The target is a TetR/AcrR family transcriptional regulator from Shewanella, and the sequence shown may be only one domain of it.

Target sequence: MTSTVEQILDSAESQIRIGGYNSFSVNDIATAINIKNSNIQQHFPEKADLAFAVVFRYRNQVNQALEQIERDYTNIEERLYHYASFFERAIILDNKICPCTMLGAEIDVLPSEIQTEVKQFFLDNISWLSKAIFSGKKDATLRSQQLIASLDGAALLSKLLGDPGIITQLIARFIKDSHR

Starting design, a 74-residue minibinder: MKEDLYNLANAYFMQMLEKGKISLEKAVKKLRKLYAIIEEGNKEELKKALEEVMKNGEKDIKKKLKKYEKEFLQ

Predicted structure:
């Protein structure tokens, strides 16, 4: 069942992916899903509570996906492909950037508790990549940071220029280079 | 440090959510309250708020949290 909480969070997440934290109000969410502000405020008293929940839920969803990749694939190339495909599918299917990347661009003007959640998302991803894909490399952290930065940049360019080939070709290059 | 303590509790509630042992809404409420308590620096409220994590957390989280608790209380 798609609960009222899930509907609220889905709408807020969509708004963040479109225009970031400062692009919407609680009232915009209420209007978008045809409920009253008071119904949202029952669950999320302030906008910061709502955005916190969006990021915390998104972190959980991504962590579960990363665990599934690790369970399903022992081959590093396959893990890399499936990690990178998350970014590619976001562009091909939704033409939207990850909500944590959108929030990261606004980091200095976010409430501090949201900043902490966004930072933790990227630290969780860097940690997973370092251990599950770049394990044993002396520069595992740097390789993890490079991959994330490249995928986010390619996703941005793909969306901006209307060319999903940009991220597709980047992913192919990372896969080719992963044998080194 | 305040950030380390929050991050350990955050990791605990994330693990509980992943295991289906807490709802998203409840985890968020507990973390939002904990964040406020940590910012205020009230040691007694902090100890009370972290009781669940100290009792039920996984070994590595409990070990790190216990180390921080010793340093924080001094």
């Amino acid at each position: 069942m798609t609960s009222t909480v899930e509907q609220i969070l889905d709408s807020a997440e969509s708004q963040i992916r479109i225009g970031g934290y400062n692009s919407f109000s609680v009232n915009d969410i209420a209007t978008a899903i045809n409920i009253k502000n008071s119904n949202i405020q029952q669950h999320f008293p302030e906008k910061a509570d709502l955005a916190f929940a969006v990021v915390f839920r998104y972190r959980n969803q991504v962590n579960q996906a990363l665990e599934q990749i690790e369970r399903d694939y022992t081959n590093i190339e396959e893990r890399l492909y499936h990690y990178a495909s998350f970014f590619e599918r976001a562009i091909i299917l939704d033409n939207k950037i990850c909500p944590c990347t959108m929030l990261g661009a606004e980091i200095d003007v976010l409430p501090s508790e949201i900043q902490t959640e966004v930072k933790q998302f990227f630290l969780d991803n860097i940690s997973w990549l370092s251990k599950a894909i770049f394990s044993g490399k002396k520069d595992a952290t740097l390789r993890s940071q490079q991959l994330i930065a490249s995928l986010d940049g390619a996703a941005l360019l793909s969306k901006l220029l209307g060319d999903p080939g940009i991220i597709t070709q980047l992913i192919a290059r990372f896969i080719k280079d992963s044998h080194r | 440090m305040k950030e380390d303590l929050y991050n350990l509790a955050n990791a605990y509630f994330m693990q509980m959510l992943e295991k289906g042992k807490i709802s998203l809404e409840k985890a968020v409420k507990k973390l939002r309250k904990l964040y406020a308590i940590i910012e205020e620096g009230n040691k007694e409220e902090l100890k009370k708020a972290l009781e669940e994590v100290m009792k039920n957390g996984e070994k590595d989280i409990k070990k790190k949290l216990k180390k921080y608790e010793k340093e924080f209380l001094q």

Every structure and every effect on binding described here is computed, not measured, and any of them could be mistaken.

## Trial 1: Y6E, L24Y, V28T, E51K

The parent is the starting design. The substitutions are Y to E at position 6, L to Y at 24, V to T at 28 and E to K at 51. Their combined effect on binding is predicted to be strongly detrimental, so the parent stands. In the parent, Y6 on helix 1 rests against the target's T116 and hydrogen-bonds to its E117; E6 only grazes T116 and Q120. On helix 2, Y24 keeps L24's contacts with F56 and R57 and adds L9, while T28 still meets F52, A53 and F56. Position 51, on helix 3, lies away from the target. A likely contributor is E6, which brings a negative charge towards the target's acidic E117, but the four changes are not separated.

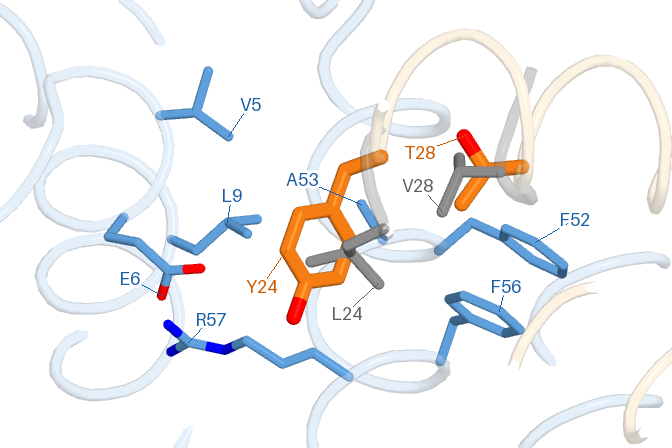
L24Y and V28T in close-up, with the old side chains gray, the new ones orange and target residues including L9, F52, A53, F56 and R57 blue. Each close-up shows one of several predicted models, with close polar atoms joined by dashes; the discussion ignores those that don't recur across predictions.

## Trial 2: E18R, Y35F

The substitutions are E to R at position 18, late in helix 1, and Y to F at position 35 on helix 2. The variant's affinity for the target is predicted to be maintained, and with no gain the parent is kept. E18 hydrogen-bonds to the target's N63 but sits near E67, a like charge; R18 forms a salt bridge with E67 instead. Y35 hydrogen-bonds to S112 and lies against E113; F35 loses that bond but touches both residues. The new salt bridge might be expected to help, yet no net benefit appears, and the contacts do not say why.

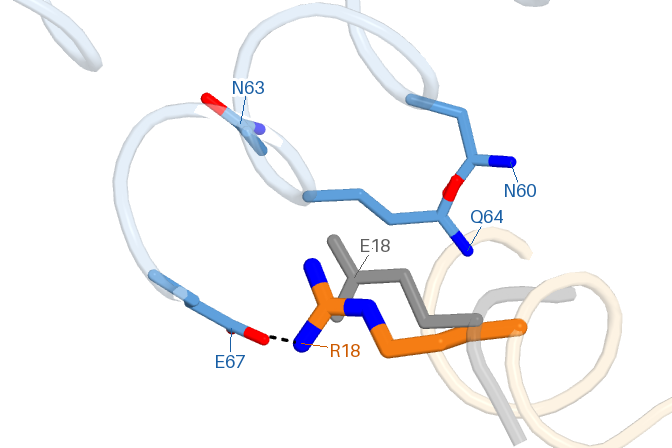
E18R in close-up, with the target's N60, N63, Q64 and E67.

## Trial 3: L24T, R32N

Both substitutions are on helix 2: L to T at position 24 and R to N at position 32. Together they are predicted to hurt binding badly, and the parent remains. L24 covers part of the target's F56 and R57. R32 forms salt bridges with D49 and E113 and also touches A48 and F52. The variant's placement on the target is not predicted reliably, so its new contacts cannot be read. One plausible reason is that asparagine has no charge to offer the two acids, though L24T may share the blame.

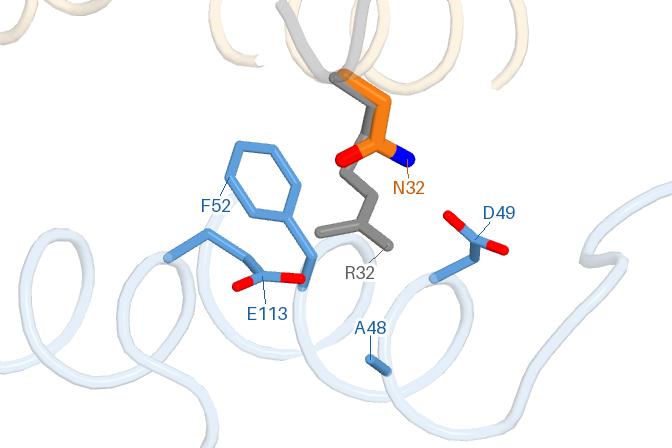
R32N in close-up, the variant laid onto the earlier design's pose, with the target's A48, D49, F52 and E113.

## Trial 4: L17M, A27S, K29R, Y35F

The substitutions are L to M at position 17 on helix 1, then A to S at 27, K to R at 29 and Y to F at 35 on helix 2. The variant is predicted to bind on par with the parent, which is retained. M17 keeps L17's contacts with the target's F56 and N60. S27 now touches F56, where A27 made only slight contact, while nearby V28 loses its own hold on F56. The side chain of R29 hydrogen-bonds to the backbone of Q42. F35 again gives up the bond to S112 and stays against S112 and E113. Methionine is nonpolar like leucine, which probably explains why position 17 accepts it.

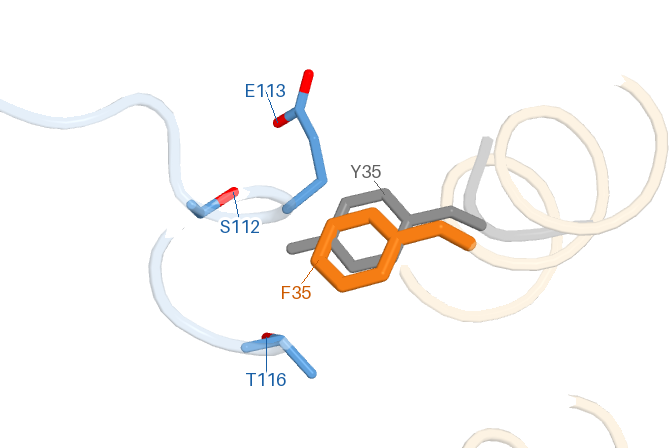
Y35F in close-up, with the target's S112, E113 and T116.

## Trial 5: Y6F, F13Q, L31M, R32N

On helix 1, Y becomes F at position 6 and F becomes Q at 13; on helix 2, L becomes M at 31 and R becomes N at 32. The expected effect on affinity is detrimental, and by a wide margin, so the parent is unchanged. F6 loses the hydrogen bond to the target's E117 but touches F52 and T116. Q13, like F13, has only marginal contact with F56. M31 keeps F52 and lets go of F56. N32 still lies against D49, but both salt bridges are gone. That lost charge pairing is the likeliest cause, although R32N is not isolated from the other three changes.

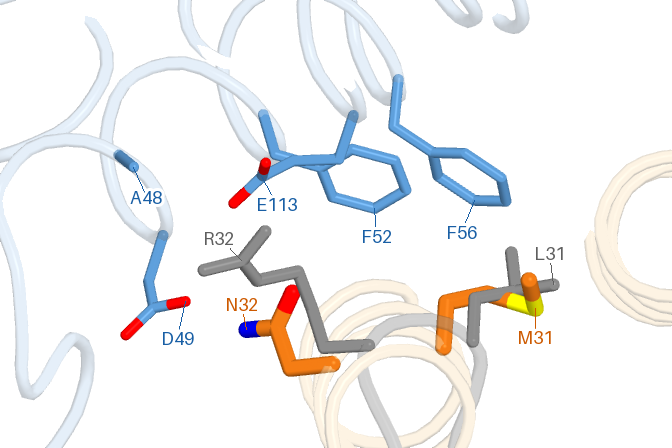
R32N and L31M in close-up, with the target's A48, D49, F52, F56 and E113.

## Trial 6: E3D, M14V

This trial evaluates two substitutions on helix 1, E to D at position 3 and M to V at position 14, which are predicted to help binding. The variant becomes the new parent. E3 had no lasting contact with the target; D3 forms a salt bridge with K119 and a hydrogen bond to Q120. V14 keeps M14's contacts with F56 and N60 but releases R59, which N7 now hydrogen-bonds and N10 rests against. Y6 trades its bond to E117 for contact with Q120. The charge pairing between D3 and K119 may contribute, but the two substitutions are not told apart.

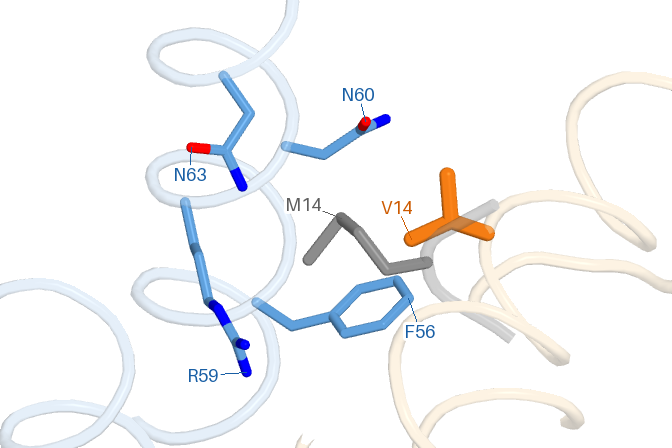
M14V in close-up, with the target's F56, R59, N60 and N63.

## Trial 7: E18H, Y35M

The substitutions are E to H at position 18 and Y to M at position 35. Their effect on binding is predicted to be strongly detrimental, and the parent from trial 6 stays. In this parent, Y35 is more deeply engaged than at the start: it touches the target's F52, E113, T116 and E117 and hydrogen-bonds to R59 and E117. M35 keeps the first three contacts but loses E117 and both bonds. H18 keeps E18's bond to Q64 and adds one to N60. The loss at position 35 is the more probable cause, since methionine's side chain is a poor substitute for a hydroxyl in hydrogen bonding.

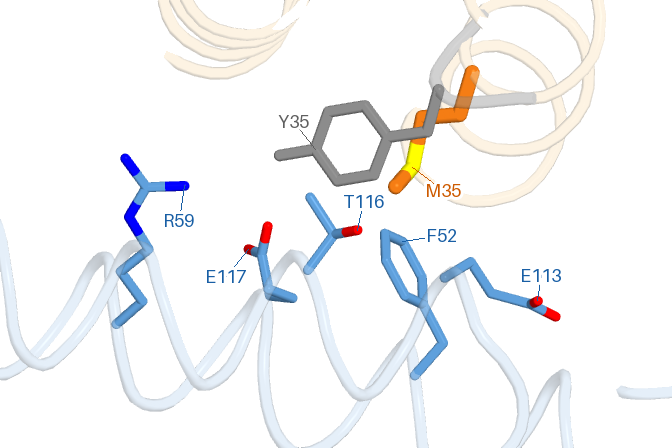
Y35M in close-up, with the target's F52, R59, E113, T116 and E117.

## Trial 8: Y6L, E25S

The substitutions are Y to L at position 6 and E to S at position 25, early in helix 2. The variant's affinity is predicted to be maintained, and the parent is kept. L6 covers the same target residues as Y6, T116 and Q120. E25 touches V5, H43 and F44 and hydrogen-bonds to H43; S25 retains only contact with H43. Elsewhere, V28 exchanges F56 for D49, and E39 gains a hydrogen bond to T116. Leucine is large and nonpolar enough to fill Y6's place, which may be why little is lost there.

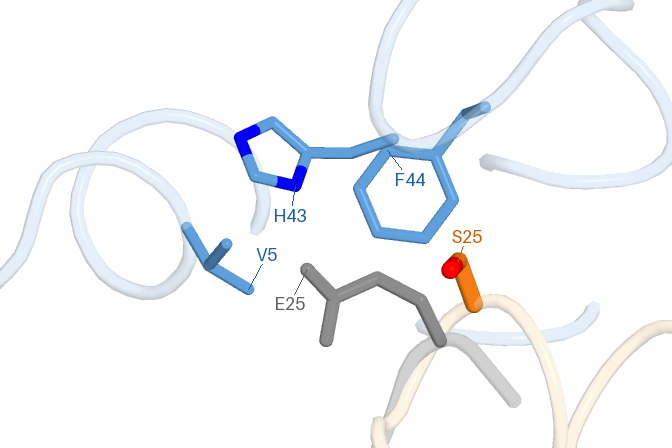
E25S in close-up, with the target's V5, H43 and F44.

## Trial 9: L31I, R32E

Two neighbors on helix 2 change: L to I at position 31 and R to E at position 32. The pair is predicted to hurt binding greatly, so the parent remains. The binder also settles in a different pose, so the contacts are not a like-for-like comparison. In the parent, L31 covers the target's F52 and F56, and R32 pairs with D49 and E113. In the new pose, I31 and E32 both lie against F56. A negative side chain at 32 would face two acids in the original pose, and this repulsion may be what displaces the binder.

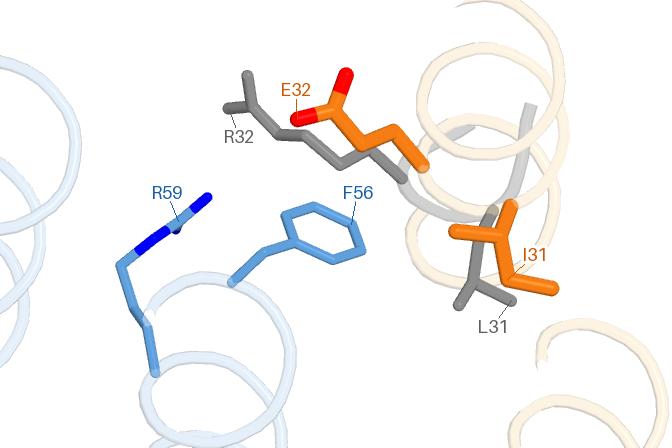
R32E and L31I in close-up, the old binder laid onto the new pose, with the target's F56 and R59.

## Trial 10: Y6A, E25P, Y35N, N42D

The substitutions are Y to A at position 6, E to P at 25, Y to N at 35 and N to D at 42, in a loop. The variant is predicted to bind far less well than the parent, which is retained. P25 still touches the target's V5, H43 and F44, though without E25's hydrogen bond to H43. A6 and N35 have no lasting contact with the target, whereas the two tyrosines met T116, Q120, F52, E113 and E117 between them. Position 42 is not in contact before or after. The smaller side chains at 6 and 35 probably leave much of that surface uncovered.

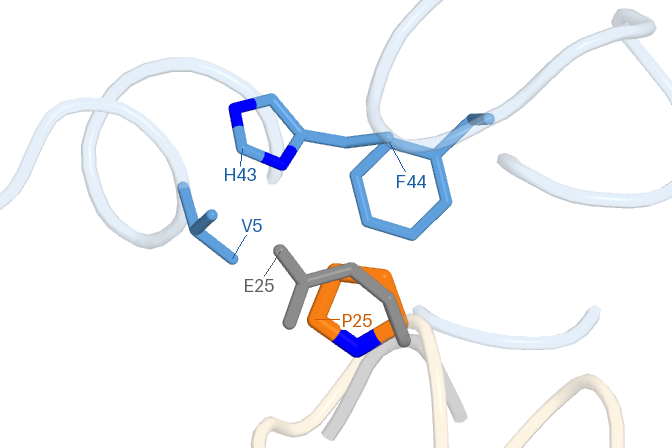
E25P in close-up, with the target's V5, H43 and F44.

## Trial 11: E25P, L65A

The substitutions are E to P at position 25, now without changes at 6 or 35, and L to A at position 65 on helix 4. The expected effect on affinity is beneficial, and the variant becomes the parent. P25 again lies against the target's V5, H43 and F44 and gives up the bond to H43. L24 shifts from F56 to F44, and V28 loses F56. Position 65 is clear of the target in both designs. Proline's nonpolar surface may suit V5 and F44, but the contacts alone do not account for the gain, and the part played by L65A is unknown.

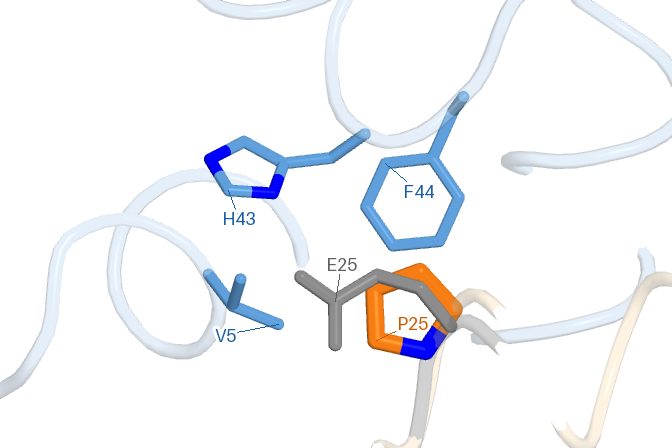
E25P in close-up, in the trial that also carries L65A, with the target's V5, H43 and F44.

## Trial 12: N10F, K29I, A36S, M54E

This trial evaluates N to F at position 10 on helix 1, K to I at 29 and A to S at 36 on helix 2, and M to E at 54 on helix 3; together they are predicted to help binding. The variant becomes the parent. N10 touches the target's R59 and hydrogen-bonds to E117; F10 gives up that bond and covers F56, R59 and N60. I29 reaches P45, which K29 did not. S36 grazes E113 as A36 did, and position 54 stays away from the target. V28 also regains F56. The likeliest contributor is the aromatic, nonpolar F10 against F56, though no variant isolates it.

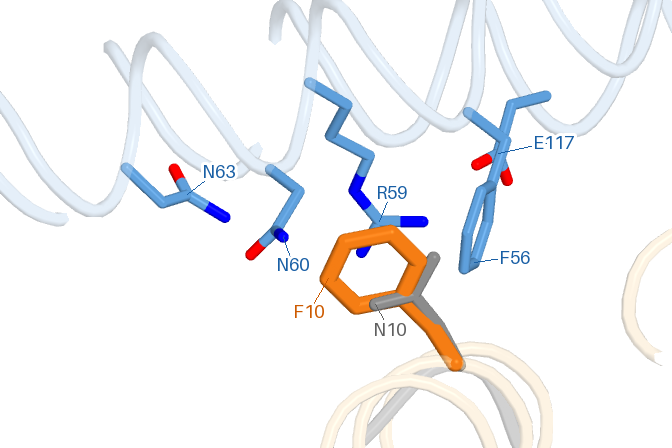
N10F in close-up, with the target's F56, R59, N60, N63 and E117.

## Trial 13: Y6N, V14Q, I29L, L31W

The substitutions are Y to N at position 6, V to Q at 14, I to L at 29 and L to W at 31. Their effect on binding is predicted to be strongly detrimental, and the parent from trial 12 stays. N6 only brushes the target's T116. Q14 hydrogen-bonds to N60 but loses F56. L29 keeps P45 and adds D49, and W31 keeps F52 and F56 and adds E117. Y35 loses its bond to R59. Polar side chains at 6 and 14 in place of larger or nonpolar ones may be the cause, since 29 and 31 keep their contacts.

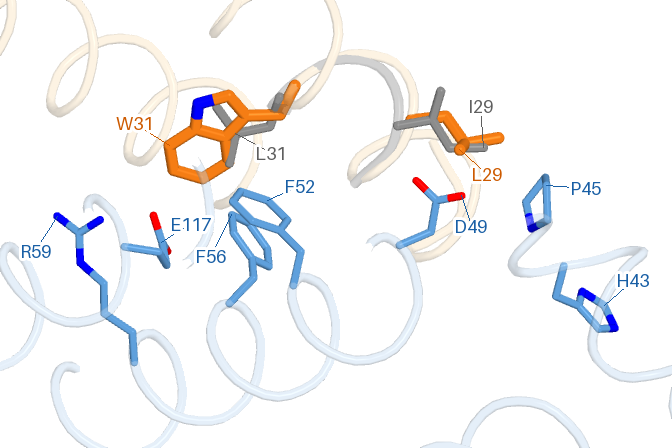
L31W and I29L in close-up, with target residues including P45, D49, F52, F56 and E117.

## Trial 14: Y6D, V14M

Both substitutions are on helix 1: Y to D at position 6 and V to M at position 14. The variant's affinity for the target is predicted to decrease sharply, and the parent is kept. The contacts scarcely change: D6 still meets T116 and Q120, and M14, the residue of the starting design, still meets F56 and N60. Contact alone therefore does not explain the loss. The negative charge of D6 near the target's E117 is a possible reason, as with E6 in trial 1.

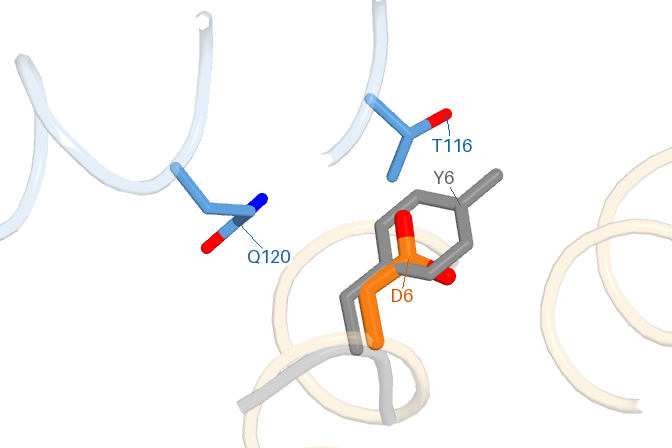
Y6D in close-up, with the target's T116 and Q120.

## Trial 15: E18M, V28L, L31V, Y35R

The substitutions are E to M at position 18, V to L at 28, L to V at 31 and Y to R at 35. Together they are predicted to hurt binding severely, and the parent remains. The variant's pose is too uncertain for its contacts to be read. In the parent, E18 merely grazes Q64, whereas V28 and L31 cover F52 and F56, and Y35 hydrogen-bonds to R59 and E117. Arginine at 35 could place a positive charge near the target's R59, but acids lie close by too, so the cause stays open.

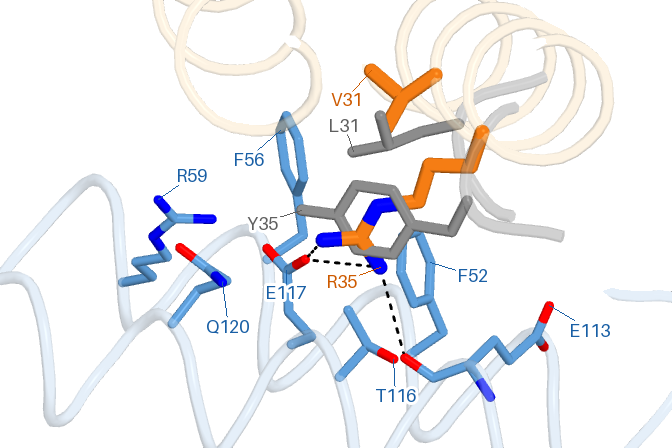
Y35R and L31V in close-up, with target residues including F52, F56, R59, E113 and E117.

## Trial 16: F10R, V28L

The substitutions are F to R at position 10 and V to L at position 28. The variant's affinity is predicted to fall far below that of the parent, which is kept. R10 forms a salt bridge with the target's E117, and its side chain hydrogen-bonds to the backbone of F56, but it loses N60 and sits close to R59, a like charge. L28 keeps F52, A53 and F56 and loses D49. L24 lets go of L9 and F44. The repulsion from R59 and the loss of F10's aromatic surface may outweigh the new polar contacts.

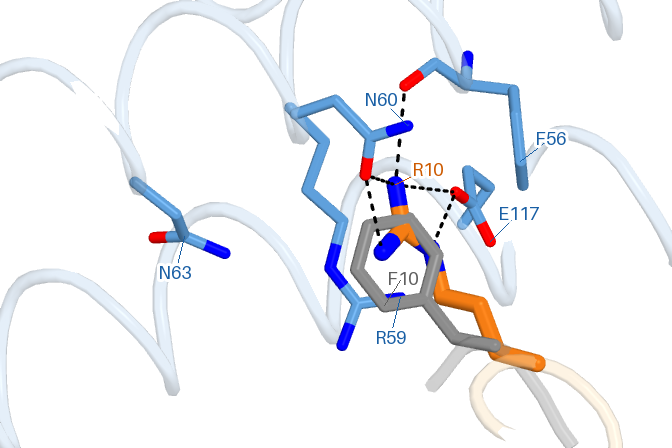
F10R in close-up, with the target's F56, R59, N60, N63 and E117.

## The final design

The best design is the parent set in trial 12, predicted to bind far better than the starting design. It carries E3D, N10F, M14V, E25P, K29I, A36S, M54E and L65A.

Final sequence: MKDDLYNLAFAYFVQMLEKGKISLPKAVIKLRKLYSIIEEGNKEELKKALEEVEKNGEKDIKKKAKKYEKEFLQ

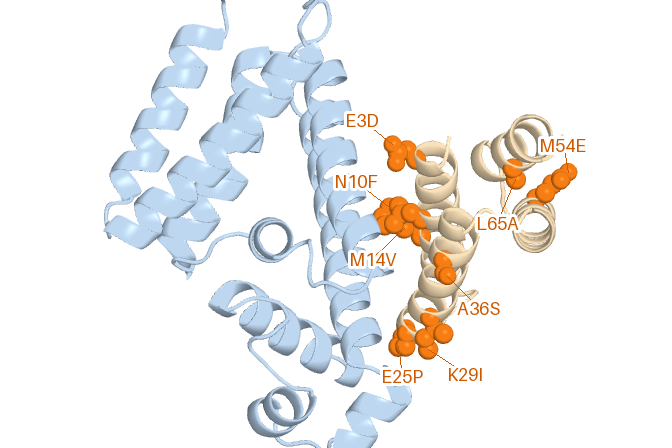
The whole final complex, target pale blue and binder pale orange, with the side chains that differ from the start as orange spheres.

## What this target wants from a binder

The predictions favor a nonpolar core facing the target's F52, A53 and F56, supplied by F10, V14, L17, V28 and L31. Methionine at 17 appears tolerable. Replacements at 28 and 31 appear only in losing combinations, never alone, so keeping V28 and L31 is the cautious choice rather than a proven need.

Position 32 calls for a positive charge, because the target presents D49 and E113, with E46 also in reach. Asparagine and glutamate there accompany large predicted losses every time, though always with other changes.

Position 35 favors an aromatic side chain. Phenylalanine was neutral in the early designs, but methionine, asparagine and arginine all came with large predicted losses, and tyrosine bonds to R59 and E117 in the final design.

Position 6 wants a sizable, largely nonpolar side chain against T116 and Q120: tyrosine or leucine serves. Alanine, asparagine and the two acids sit in losing sets, and phenylalanine was tried only alongside R32N, so it remains unjudged.

At the edges, proline at 25 fits beside V5, H43 and F44, isoleucine at 29 reaches P45, and aspartate at 3 can bond to Q120. These are milder, less certain preferences. Above all, the predictions advise against negative charge at 6 or 32, and against trading the nonpolar surface at 10 or 14 for polar groups, even when those groups find new partners.